# Substitutions in a minibinder against an Acinetobacter BLUF domain-containing protein

The target was a BLUF domain-containing protein from Acinetobacter.

Target sequence: MLQLCYASERIESEQELLQDLSDILSVARKFNKAHQINGVLYYSHGKFFQCLEGEAEVVENLFQSICRDPRHHQVLRFQDATVERPHFSEWSMKYVHKHSEISSLFSRFGLGQFEPHALQQEQLSGFLELLYRLDENQANLASPQGYKQRGYIPYF

Starting binder sequence: QSIEERFENSDDPKALEVADLFYILLDLAGPFKGEVRRQLLVILYEAARTGDYEEAKRRMRVIYREVKAQ

Modelled complex:
């Protein structure tokens, strides 16, 4: 399956940021669930980062629609990867809220706060690993899969 | 798990929408984050008890407008 990552810059509009983010996440979840796409979305300081994982033709068509979306511009697509299975859990689209961890990583990259357009290939891989660990930790702590992954203990 | 984690890890897309607003509002609250968090937690507990996620979202949008007016 295709793993597609991109960065972009938000275009301010008559709609407030809260409504834009809420609408993006809600629509993306419906579409992604219906088309077996997993992904994450991060927003900070006027910039978006998104990773999409799914069937190549479906993800490519979705990306072309994303490029036409008037809520952002300066869309930068990173080099694609092929993965055997999704890295991100069965969340069809997740808002990432671990800002301090992400800010610390970008600081270690020698970047300012969140600057996804400046990521080099090695840095992108490190960022994706962080996002994967944050997603895996949330899934393990909050879902019945946490029990199954760590062995079966009916209480505690 | 915390109440906010219950919403963000729910299988119900309506609960996921509530979780989205919770975290986005905390990001936008700036110096009012502590007070906003307390109000949002009350909304989450009431939504979990009643199942009325649309009311939760309506109340969160009111909080957003109050934060923006500061």
């Amino acid at each position: 399956m295709l793993q597609l990552c991109y960065a972009s810059e938000r275009i301010e509009s008559e709609q407030e940021l809260l409504q834009d983010l809420s609408d993006i996440l809600s629509v993306a979840r419906k579409f992604n669930k219906a088309h077996q796409i997993n992904g994450v979305l991060y927003y900070s300081h006027g910039k978006f980062f998104q990773c999409l994982e799914g069937e190549a033709e479906v993800v490519e068509n979705l990306f072309q629609s994303i490029c036409r979306d008037p809520r952002h511009h300066q869309v930068l697509r990173f080099q694609d990867a092929t993965v055997e299975r999704p890295h991100f859990s069965e969340w069809s689209m997740k808002y990432v809220h671990k800002h301090s961890e992400i800010s610390s990583l970008f600081s270690r990259f020698g970047l300012g706060q969140f600057e996804p357009h400046a990521l080099q290939q090695e840095q992108l891989s490190g960022f994706l690993e962080l996002l994967y660990r944050l997603d895996e930790n949330q899934a393990n702590l909050a879902s019945p899969q946490g029990y199954k992954q760590r062995g079966y203990i009916p209480y505690f | 798990q915390s109440i906010e984690e219950r919403f963000e890890n729910s299988d119900d897309p309506k609960a996921l929408e509530v979780a989205d607003l919770f975290y986005i509002l905390l990001d936008l609250a700036g110096p009012f984050k502590g007070e906003v968090r307390r109000q949002l937690l009350v909304i989450l507990y009431e939504a979990a008890r009643t199942g009325d996620y649309e009311e939760a979202k309506r109340r969160m949008r009111v909080i957003y407008r109050e934060v923006k007016a500061q």

All structures and outcomes here were predicted by computation, and none was measured in an experiment.

## Round 1: Gln1Met + Tyr64Ile

In the starting binder, the first reference, Gln1 grazed target Leu141, while Tyr64 on helix 4 rested against target Glu16 and Leu18. Carrying Gln1Met + Tyr64Ile, the binder was predicted to bind less well than the reference. It could not be placed reliably on the target. Losing the tyrosine ring seemed the likelier cause, though neither substitution was tested alone.

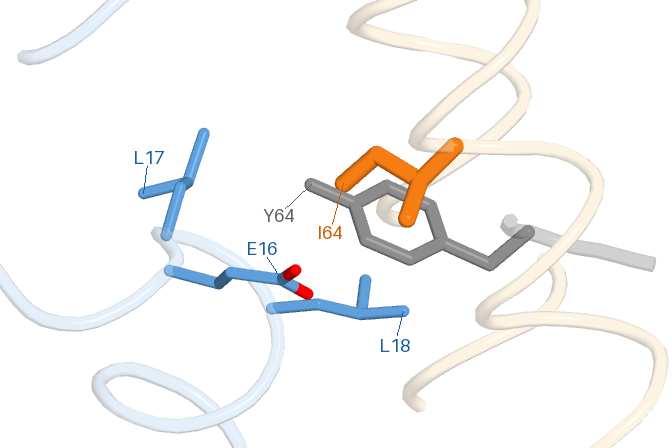
Tyr64Ile is shown near target Glu16, Leu17 and Leu18, with the old side chain gray, the new one orange and target residues blue. Dashes in these pictures mark polar contacts in a single prediction; the discussion ignores those that don't recur across predictions.

## Round 2: Ile24Thr

Binder Ile24, on helix 2, nestled among target Leu18, Leu21 and Tyr95. The predicted effect of Ile24Thr on affinity was severely detrimental. No trustworthy binding arrangement emerged. Threonine is smaller and polar, which probably suited this hydrophobic patch poorly.

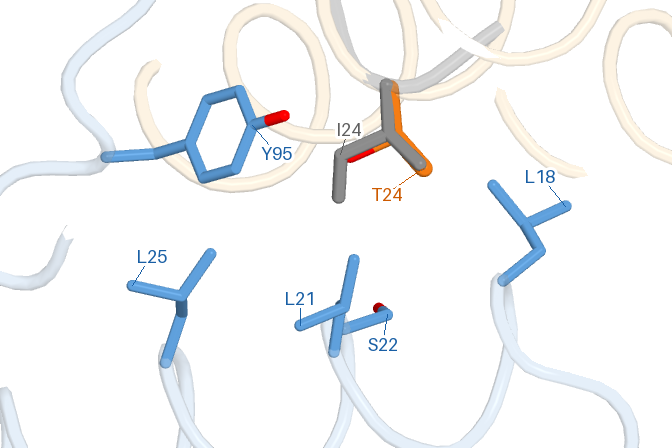
Ile24Thr is overlaid on the reference pose, among target Leu18, Leu21 and Tyr95.

## Round 3: Leu16Gln + Leu21His

On binder helix 2, Leu16 lay against target Arg29, and Leu21 against target Leu18. Upon Leu16Gln + Leu21His, the complex was predicted to form far more readily, and this variant became the reference.

Both new residues kept those partners, while the binder shifted and its Leu25 left target Leu18. Polar side chains may have suited partly exposed sites, but the contacts did not explain so large a gain or show which substitution supplied it.

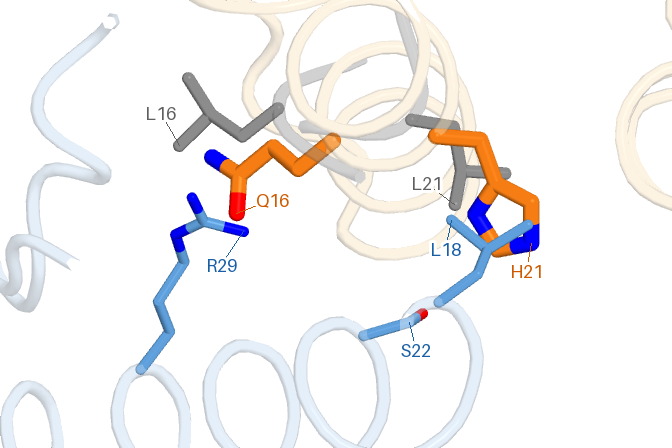
Leu16Gln + Leu21His is shown with target Leu18, Ser22 and Arg29.

## Round 4: Ile24Leu

Binder Ile24 still bridged target Leu18, Leu21 and Tyr95. The modelled interaction of the Ile24Leu variant lost much strength against the reference.

Leucine touched target Ser22 in place of Tyr95, and the binder moved, separating its Tyr23 from target Tyr95 and His97. New hydrogen bonds elsewhere, to target Ser22 and Gln19, did not compensate. Since leucine and isoleucine differ only in branching, shape apparently mattered as well as hydrophobicity.

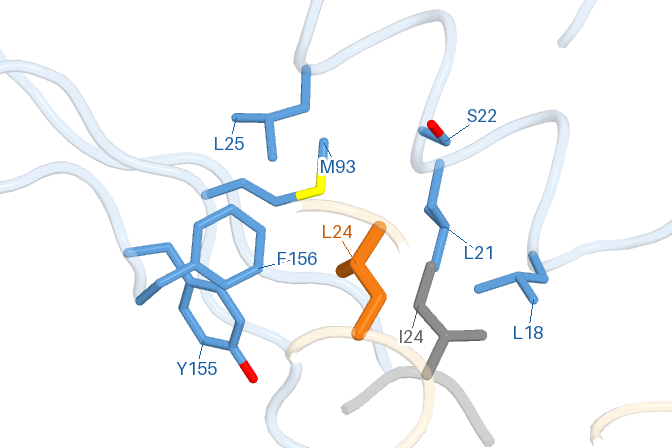
Ile24Leu is shown near target Leu18, Leu21, Ser22 and Leu25.

## Round 5: Gln16Lys + Glu17Ile

Binder Gln16 leaned on target Arg29, and binder Glu17 hydrogen-bonded to target Ser26. With Gln16Lys + Glu17Ile, the binder was greatly impaired in predicted binding. Both positions still touched their partners in a shifted pose, but isoleucine could not make the hydrogen bond. That loss, repulsion between lysine and arginine, or both could have been responsible.

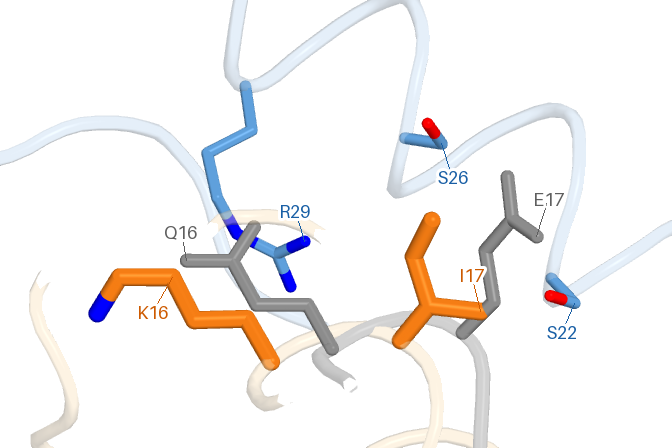
Gln16Lys + Glu17Ile appears beside target Ser22, Ser26 and Arg29.

## Round 6: Arg61Lys

Arg61, on binder helix 4, only brushed target Leu18 and Gln19. The computed effect of Arg61Lys on affinity was detrimental. Lysine hydrogen-bonded to target Gln19, but the binder moved, losing the packing of its Glu17 on target Ser26 and its Tyr23 on target His97. Those losses may have outweighed the new bond.

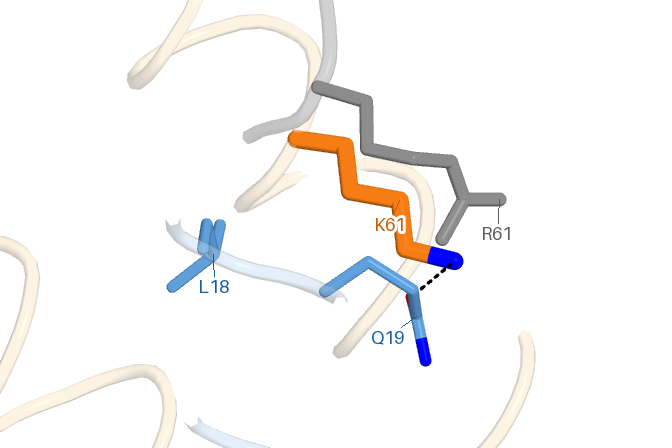
Arg61Lys is shown beside target Leu18 and Gln19.

## Round 7: Leu28Gln

Leu28, on binder helix 2, sat against target Leu17. After Leu28Gln, the complex was expected to form more readily, and the substitution joined the reference. Glutamine kept the contact as the pose adjusted. Its methylene groups could plausibly cover the target leucine while its amide faced water.

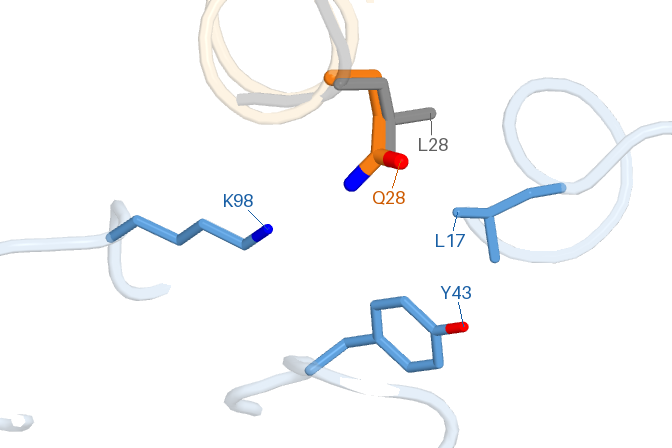
Leu28Gln appears with target Leu17, Tyr43 and Lys98.

## Round 8: Gln16Ile + Leu25Ile

Binder Gln16 touched target Arg29, whereas binder Leu25, also on helix 2, had no consistent partner. The interaction made by the Gln16Ile + Leu25Ile variant gained predicted strength over the reference, and both substitutions were carried forward.

Binder Ile16 stayed against target Arg29, and binder Ile25 reached target Leu18. Restoring that hydrophobic contact was a plausible source of the gain, although the substitutions were not separated.

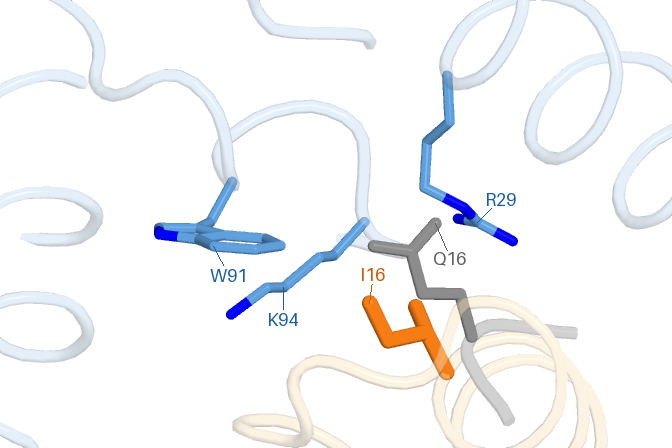
Gln16Ile is shown with target Arg29, Trp91 and Lys94.

## Round 9: Asn9Ser + Tyr64Thr

Asn9, on binder helix 1, skimmed target Lys94, Gln138 and Leu141, while binder Tyr64 covered target Glu16 and Leu18. Carrying Asn9Ser + Tyr64Thr, the binder was predicted to bind far less well. Serine stayed marginal, and threonine scarcely reached target Leu18. As in round 1, the missing ring was the likelier explanation.

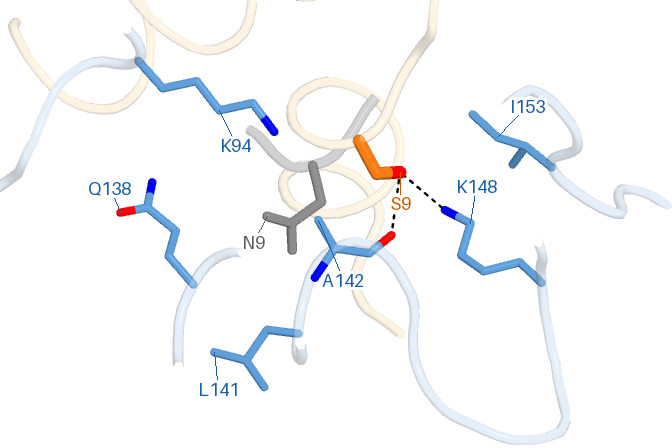
Asn9Ser is shown near target Lys94, Gln138, Leu141 and Ala142.

## Round 10: Asp11Ala + Ile24Val

Asp11, in a binder loop, had no lasting target contact, while binder Ile24 met target Leu18, Leu21 and Tyr95. The expected effect of Asp11Ala + Ile24Val on affinity was strongly detrimental.

Alanine likewise found no partner and valine kept the same neighbours, but binder Glu17 lost its packing on target Ser26. Valine, one carbon smaller, may have filled the patch less snugly, though a cost from the loop change could not be excluded.

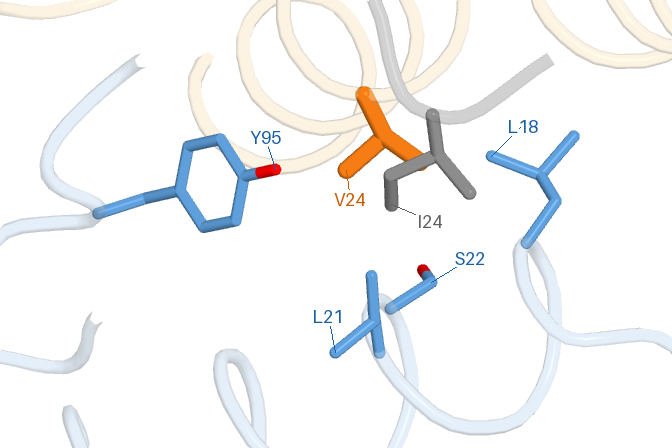
Ile24Val appears among target Leu18, Leu21, Ser22 and Tyr95.

## Round 11: Ile16Thr

Binder Ile16 lay along target Arg29. Upon Ile16Thr, the modelled complex probably formed less readily, and the reference was kept. Threonine made only glancing contact with the arginine. Since polar glutamine had maintained this packing, shorter reach seemed a better explanation than polarity alone.

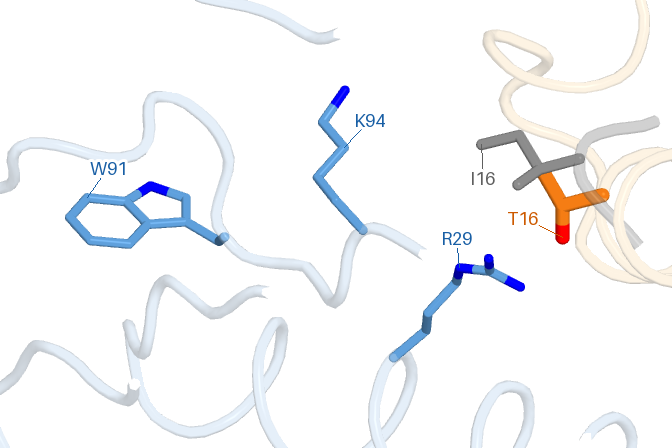
Ile16Thr is shown with target Arg29, Trp91 and Lys94.

## Round 12: Tyr23Phe + Asp27Met

On binder helix 2, Tyr23 pressed against target Tyr95 and His97, and Asp27 hydrogen-bonded to target Tyr95 and His99. The predicted interaction of the Tyr23Phe + Asp27Met variant was far weaker than that of the reference.

In an altered pose, phenylalanine met target Tyr95 and Pro154, and methionine met target Tyr43, Tyr95 and Val96. This nonpolar packing apparently could not replace the aspartate's hydrogen bonds, though the missing tyrosine hydroxyl may also have mattered.

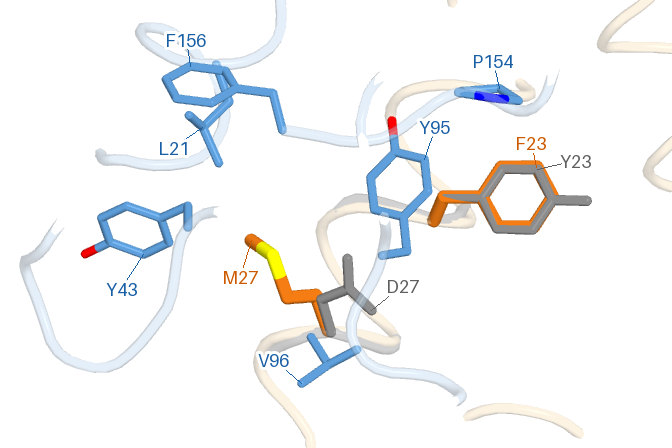
Tyr23Phe + Asp27Met is shown near target Tyr43, Tyr95, Val96 and Pro154, with the old binder overlaid on the new pose.

## Round 13: Gln1Phe + Glu8Leu

Binder Gln1 grazed target Leu141. Glu8, on binder helix 1, hydrogen-bonded to target His97 and Gln138 and made a backbone hydrogen bond with target Lys94. With Gln1Phe + Glu8Leu, the binder was impaired in computed binding.

Phenylalanine found no stable partner, and leucine only skimmed target Arg29 and Glu136 as the binder moved. Losing the glutamate's hydrogen bonds was the likely cost.

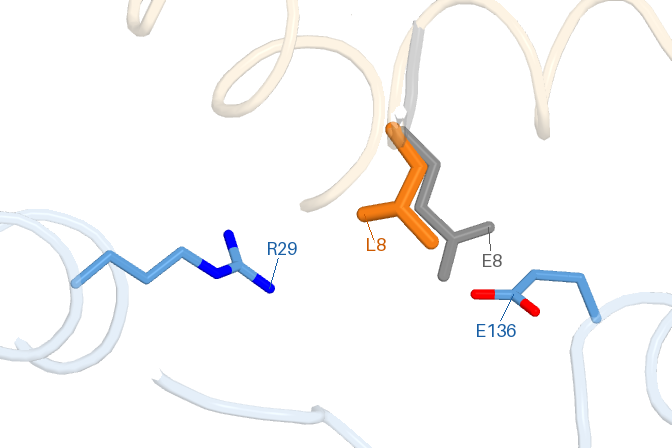
Glu8Leu appears near target Arg29 and Glu136, with the old binder overlaid on the new pose.

## Round 14: Pro13Trp + His21Trp

On binder helix 2, Pro13 lightly touched target Arg29, and His21 rested on target Leu18. The predicted effect of Pro13Trp + His21Trp on affinity was unfavorable.

Binder Trp13 spread over target Arg29, Lys30 and Lys33, and binder Trp21 added a hydrogen bond to target Ser22. Meanwhile, binder Glu17 switched from target Ser26 to Ser22. That switch may have been costly, but with so much contact gained, the cause remained unclear.

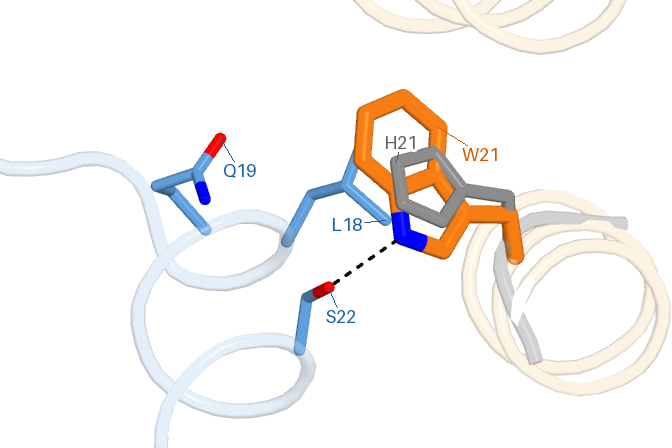
His21Trp is shown beside target Leu18, Gln19 and Ser22.

## Round 15: Glu8Thr + Asp20Met

Binder Glu8 bonded to target Lys94, His97 and Gln138. Asp20, on binder helix 2, formed a salt bridge with target Arg29, touched target Leu25 and hydrogen-bonded to the backbone of target Tyr95. Upon Glu8Thr + Asp20Met, the complex was predicted to form far less readily.

The pose changed, leaving threonine with faint contacts and methionine against target Leu21, Met93 and Lys94. Removing both carboxylates probably stripped away polar links that positioned the binder.

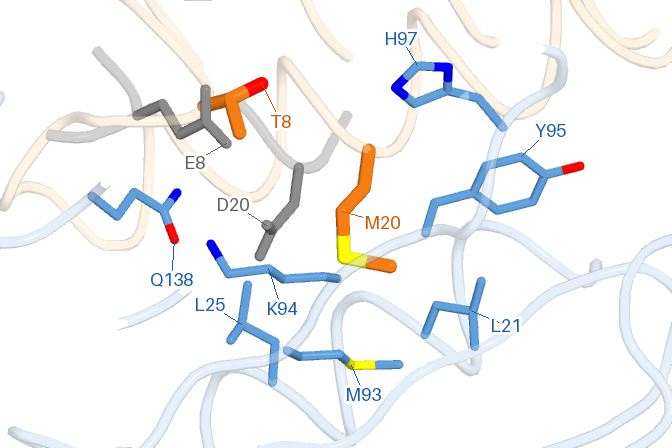
Glu8Thr + Asp20Met appears with target Leu21, Met93, Lys94, Tyr95, His97 and Gln138.

## Round 16: Glu8Asp + Ile24Val

Binder Glu8 reached target Lys94, His97 and Gln138, and binder Ile24 sat among target Leu18, Leu21 and Tyr95. The Glu8Asp + Ile24Val variant lost much predicted binding strength against the reference.

In a shifted pose, aspartate traded those hydrogen bonds for a salt bridge with target Lys98, while valine added target Leu17 to its neighbours. Each substitution kept the chemistry but removed a carbon, suggesting that length mattered at one or both sites.

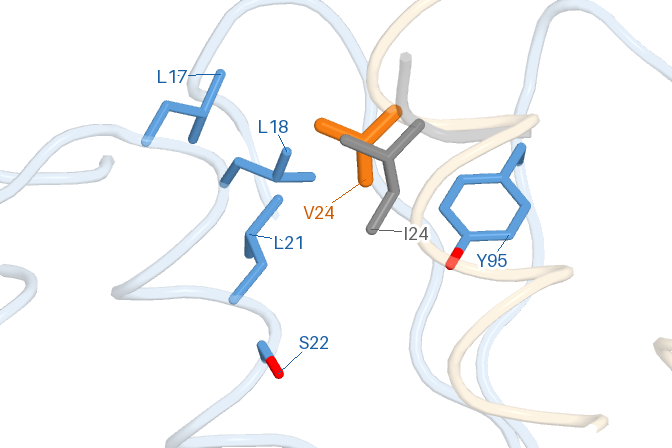
Ile24Val is shown among target Leu17, Leu18, Leu21 and Tyr95.

## Round 17: Asp27His + Gln28Phe

Binder Asp27 hydrogen-bonded to target Tyr95 and His99, and binder Gln28 touched target Leu17. Carrying Asp27His + Gln28Phe, the binder was severely impaired in modelled binding.

Histidine lay against target Val96 and His97, and phenylalanine against target Leu17 and Leu21. The aspartate's bonds vanished, as did the one from binder Glu17 to target Ser26. The rings may have pushed helix 2 out of position.

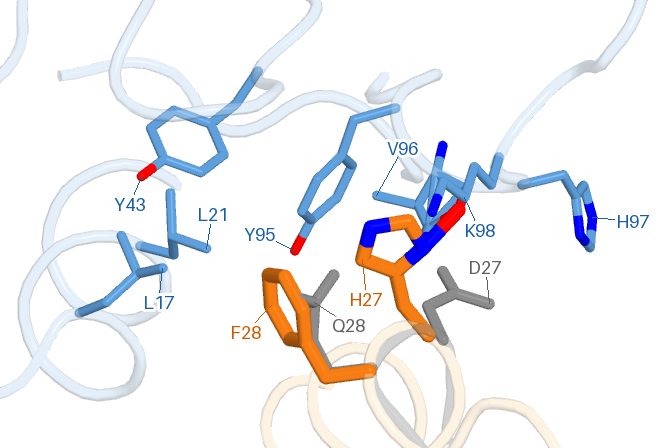
Asp27His + Gln28Phe appears near target Leu17, Leu21, Val96 and His97, with the old binder overlaid on the new pose.

## Round 18: Asn9Lys + Ile24Tyr

Binder Asn9 brushed target Lys94, Gln138 and Leu141, while binder Ile24 fitted against target Leu18, Leu21 and Tyr95. The computed effect of Asn9Lys + Ile24Tyr on affinity was highly detrimental. The variant's placement was too uncertain to assign contacts, but tyrosine was plausibly too bulky for the isoleucine's site.

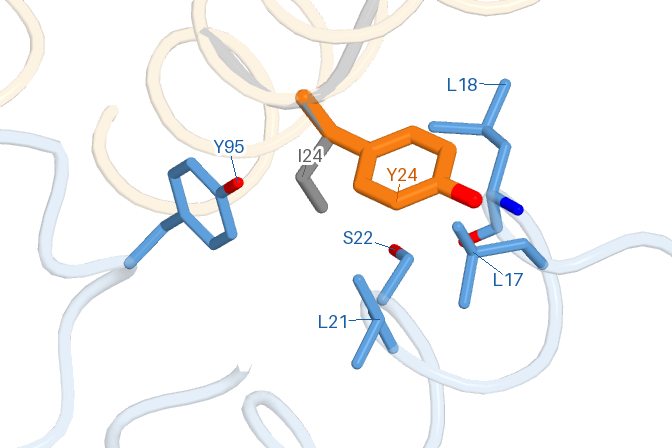
Ile24Tyr is overlaid on the reference pose, near target Leu18, Leu21 and Tyr95.

## Round 19: Tyr23Met

Binder Tyr23 lay against target Tyr95 and His97. After Tyr23Met, the complex was expected to form less readily. Methionine kept both partners, but the binder shifted and its Asp27 lost its packing on target Tyr95. A rigid ring probably supported this region better than a flexible chain.

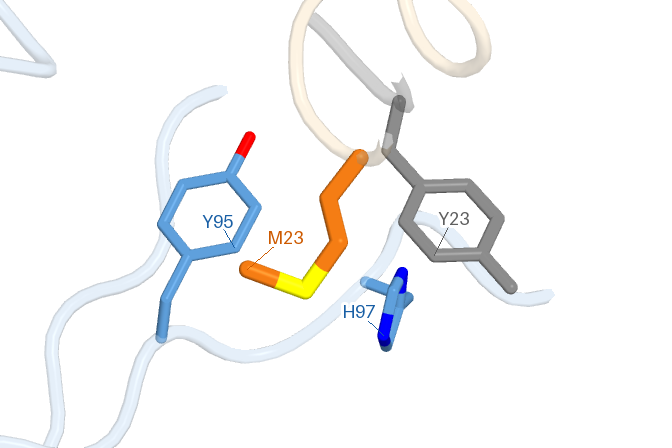
Tyr23Met is shown beside target Tyr95 and His97.

## The best design and what the predictions favored

The round 8 variant ranked highest, with predicted binding far better than that of the starting binder. It differed from the start by Leu16Ile + Leu21His + Leu25Ile + Leu28Gln.

Final binder sequence: QSIEERFENSDDPKAIEVADHFYIILDQAGPFKGEVRRQLLVILYEAARTGDYEEAKRRMRVIYREVKAQ

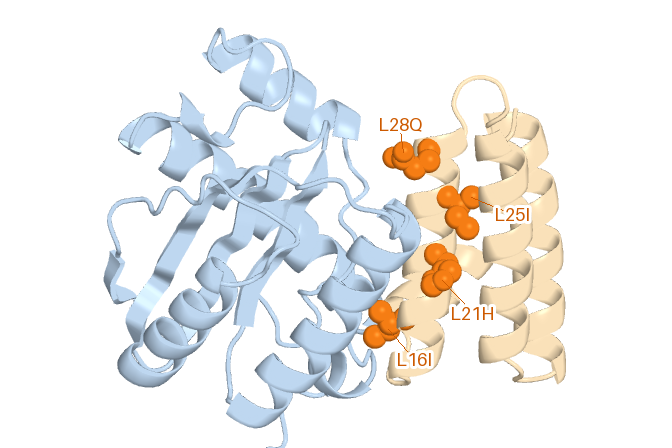
The final complex is shown with the target pale blue, the binder pale orange and side chains that differ from the start as orange spheres.

The predictions favored a hydrophobic centre on binder helix 2, with Ile24 against target Leu18, Leu21 and Tyr95. Every variant that replaced it fared far worse, although only threonine and leucine were tested alone. Aromatic rings appeared to suit binder position 23, against target Tyr95 and His97, and position 64, against target Glu16 and Leu18.

Around that centre, the favored binder kept its acidic side chains: Glu8 for target His97 and Gln138, Glu17 for target Ser26, Asp20 for target Arg29, and Asp27 for target Tyr95 and His99. The evidence for these came from paired substitutions, as it did for binder Ile16, His21 and Ile25. Single substitutions in the binder favored glutamine over leucine at 28, arginine over lysine at 61, and probably isoleucine over threonine at 16.

The predictions argued against reshaping binder Ile24, shrinking its flanking tyrosines, swapping hydrogen-bonding acids for hydrophobic residues, or adding bulky rings along helix 2. New contacts repeatedly failed to improve predicted binding when they came at the expense of those with target Ser26, Tyr95 or His97.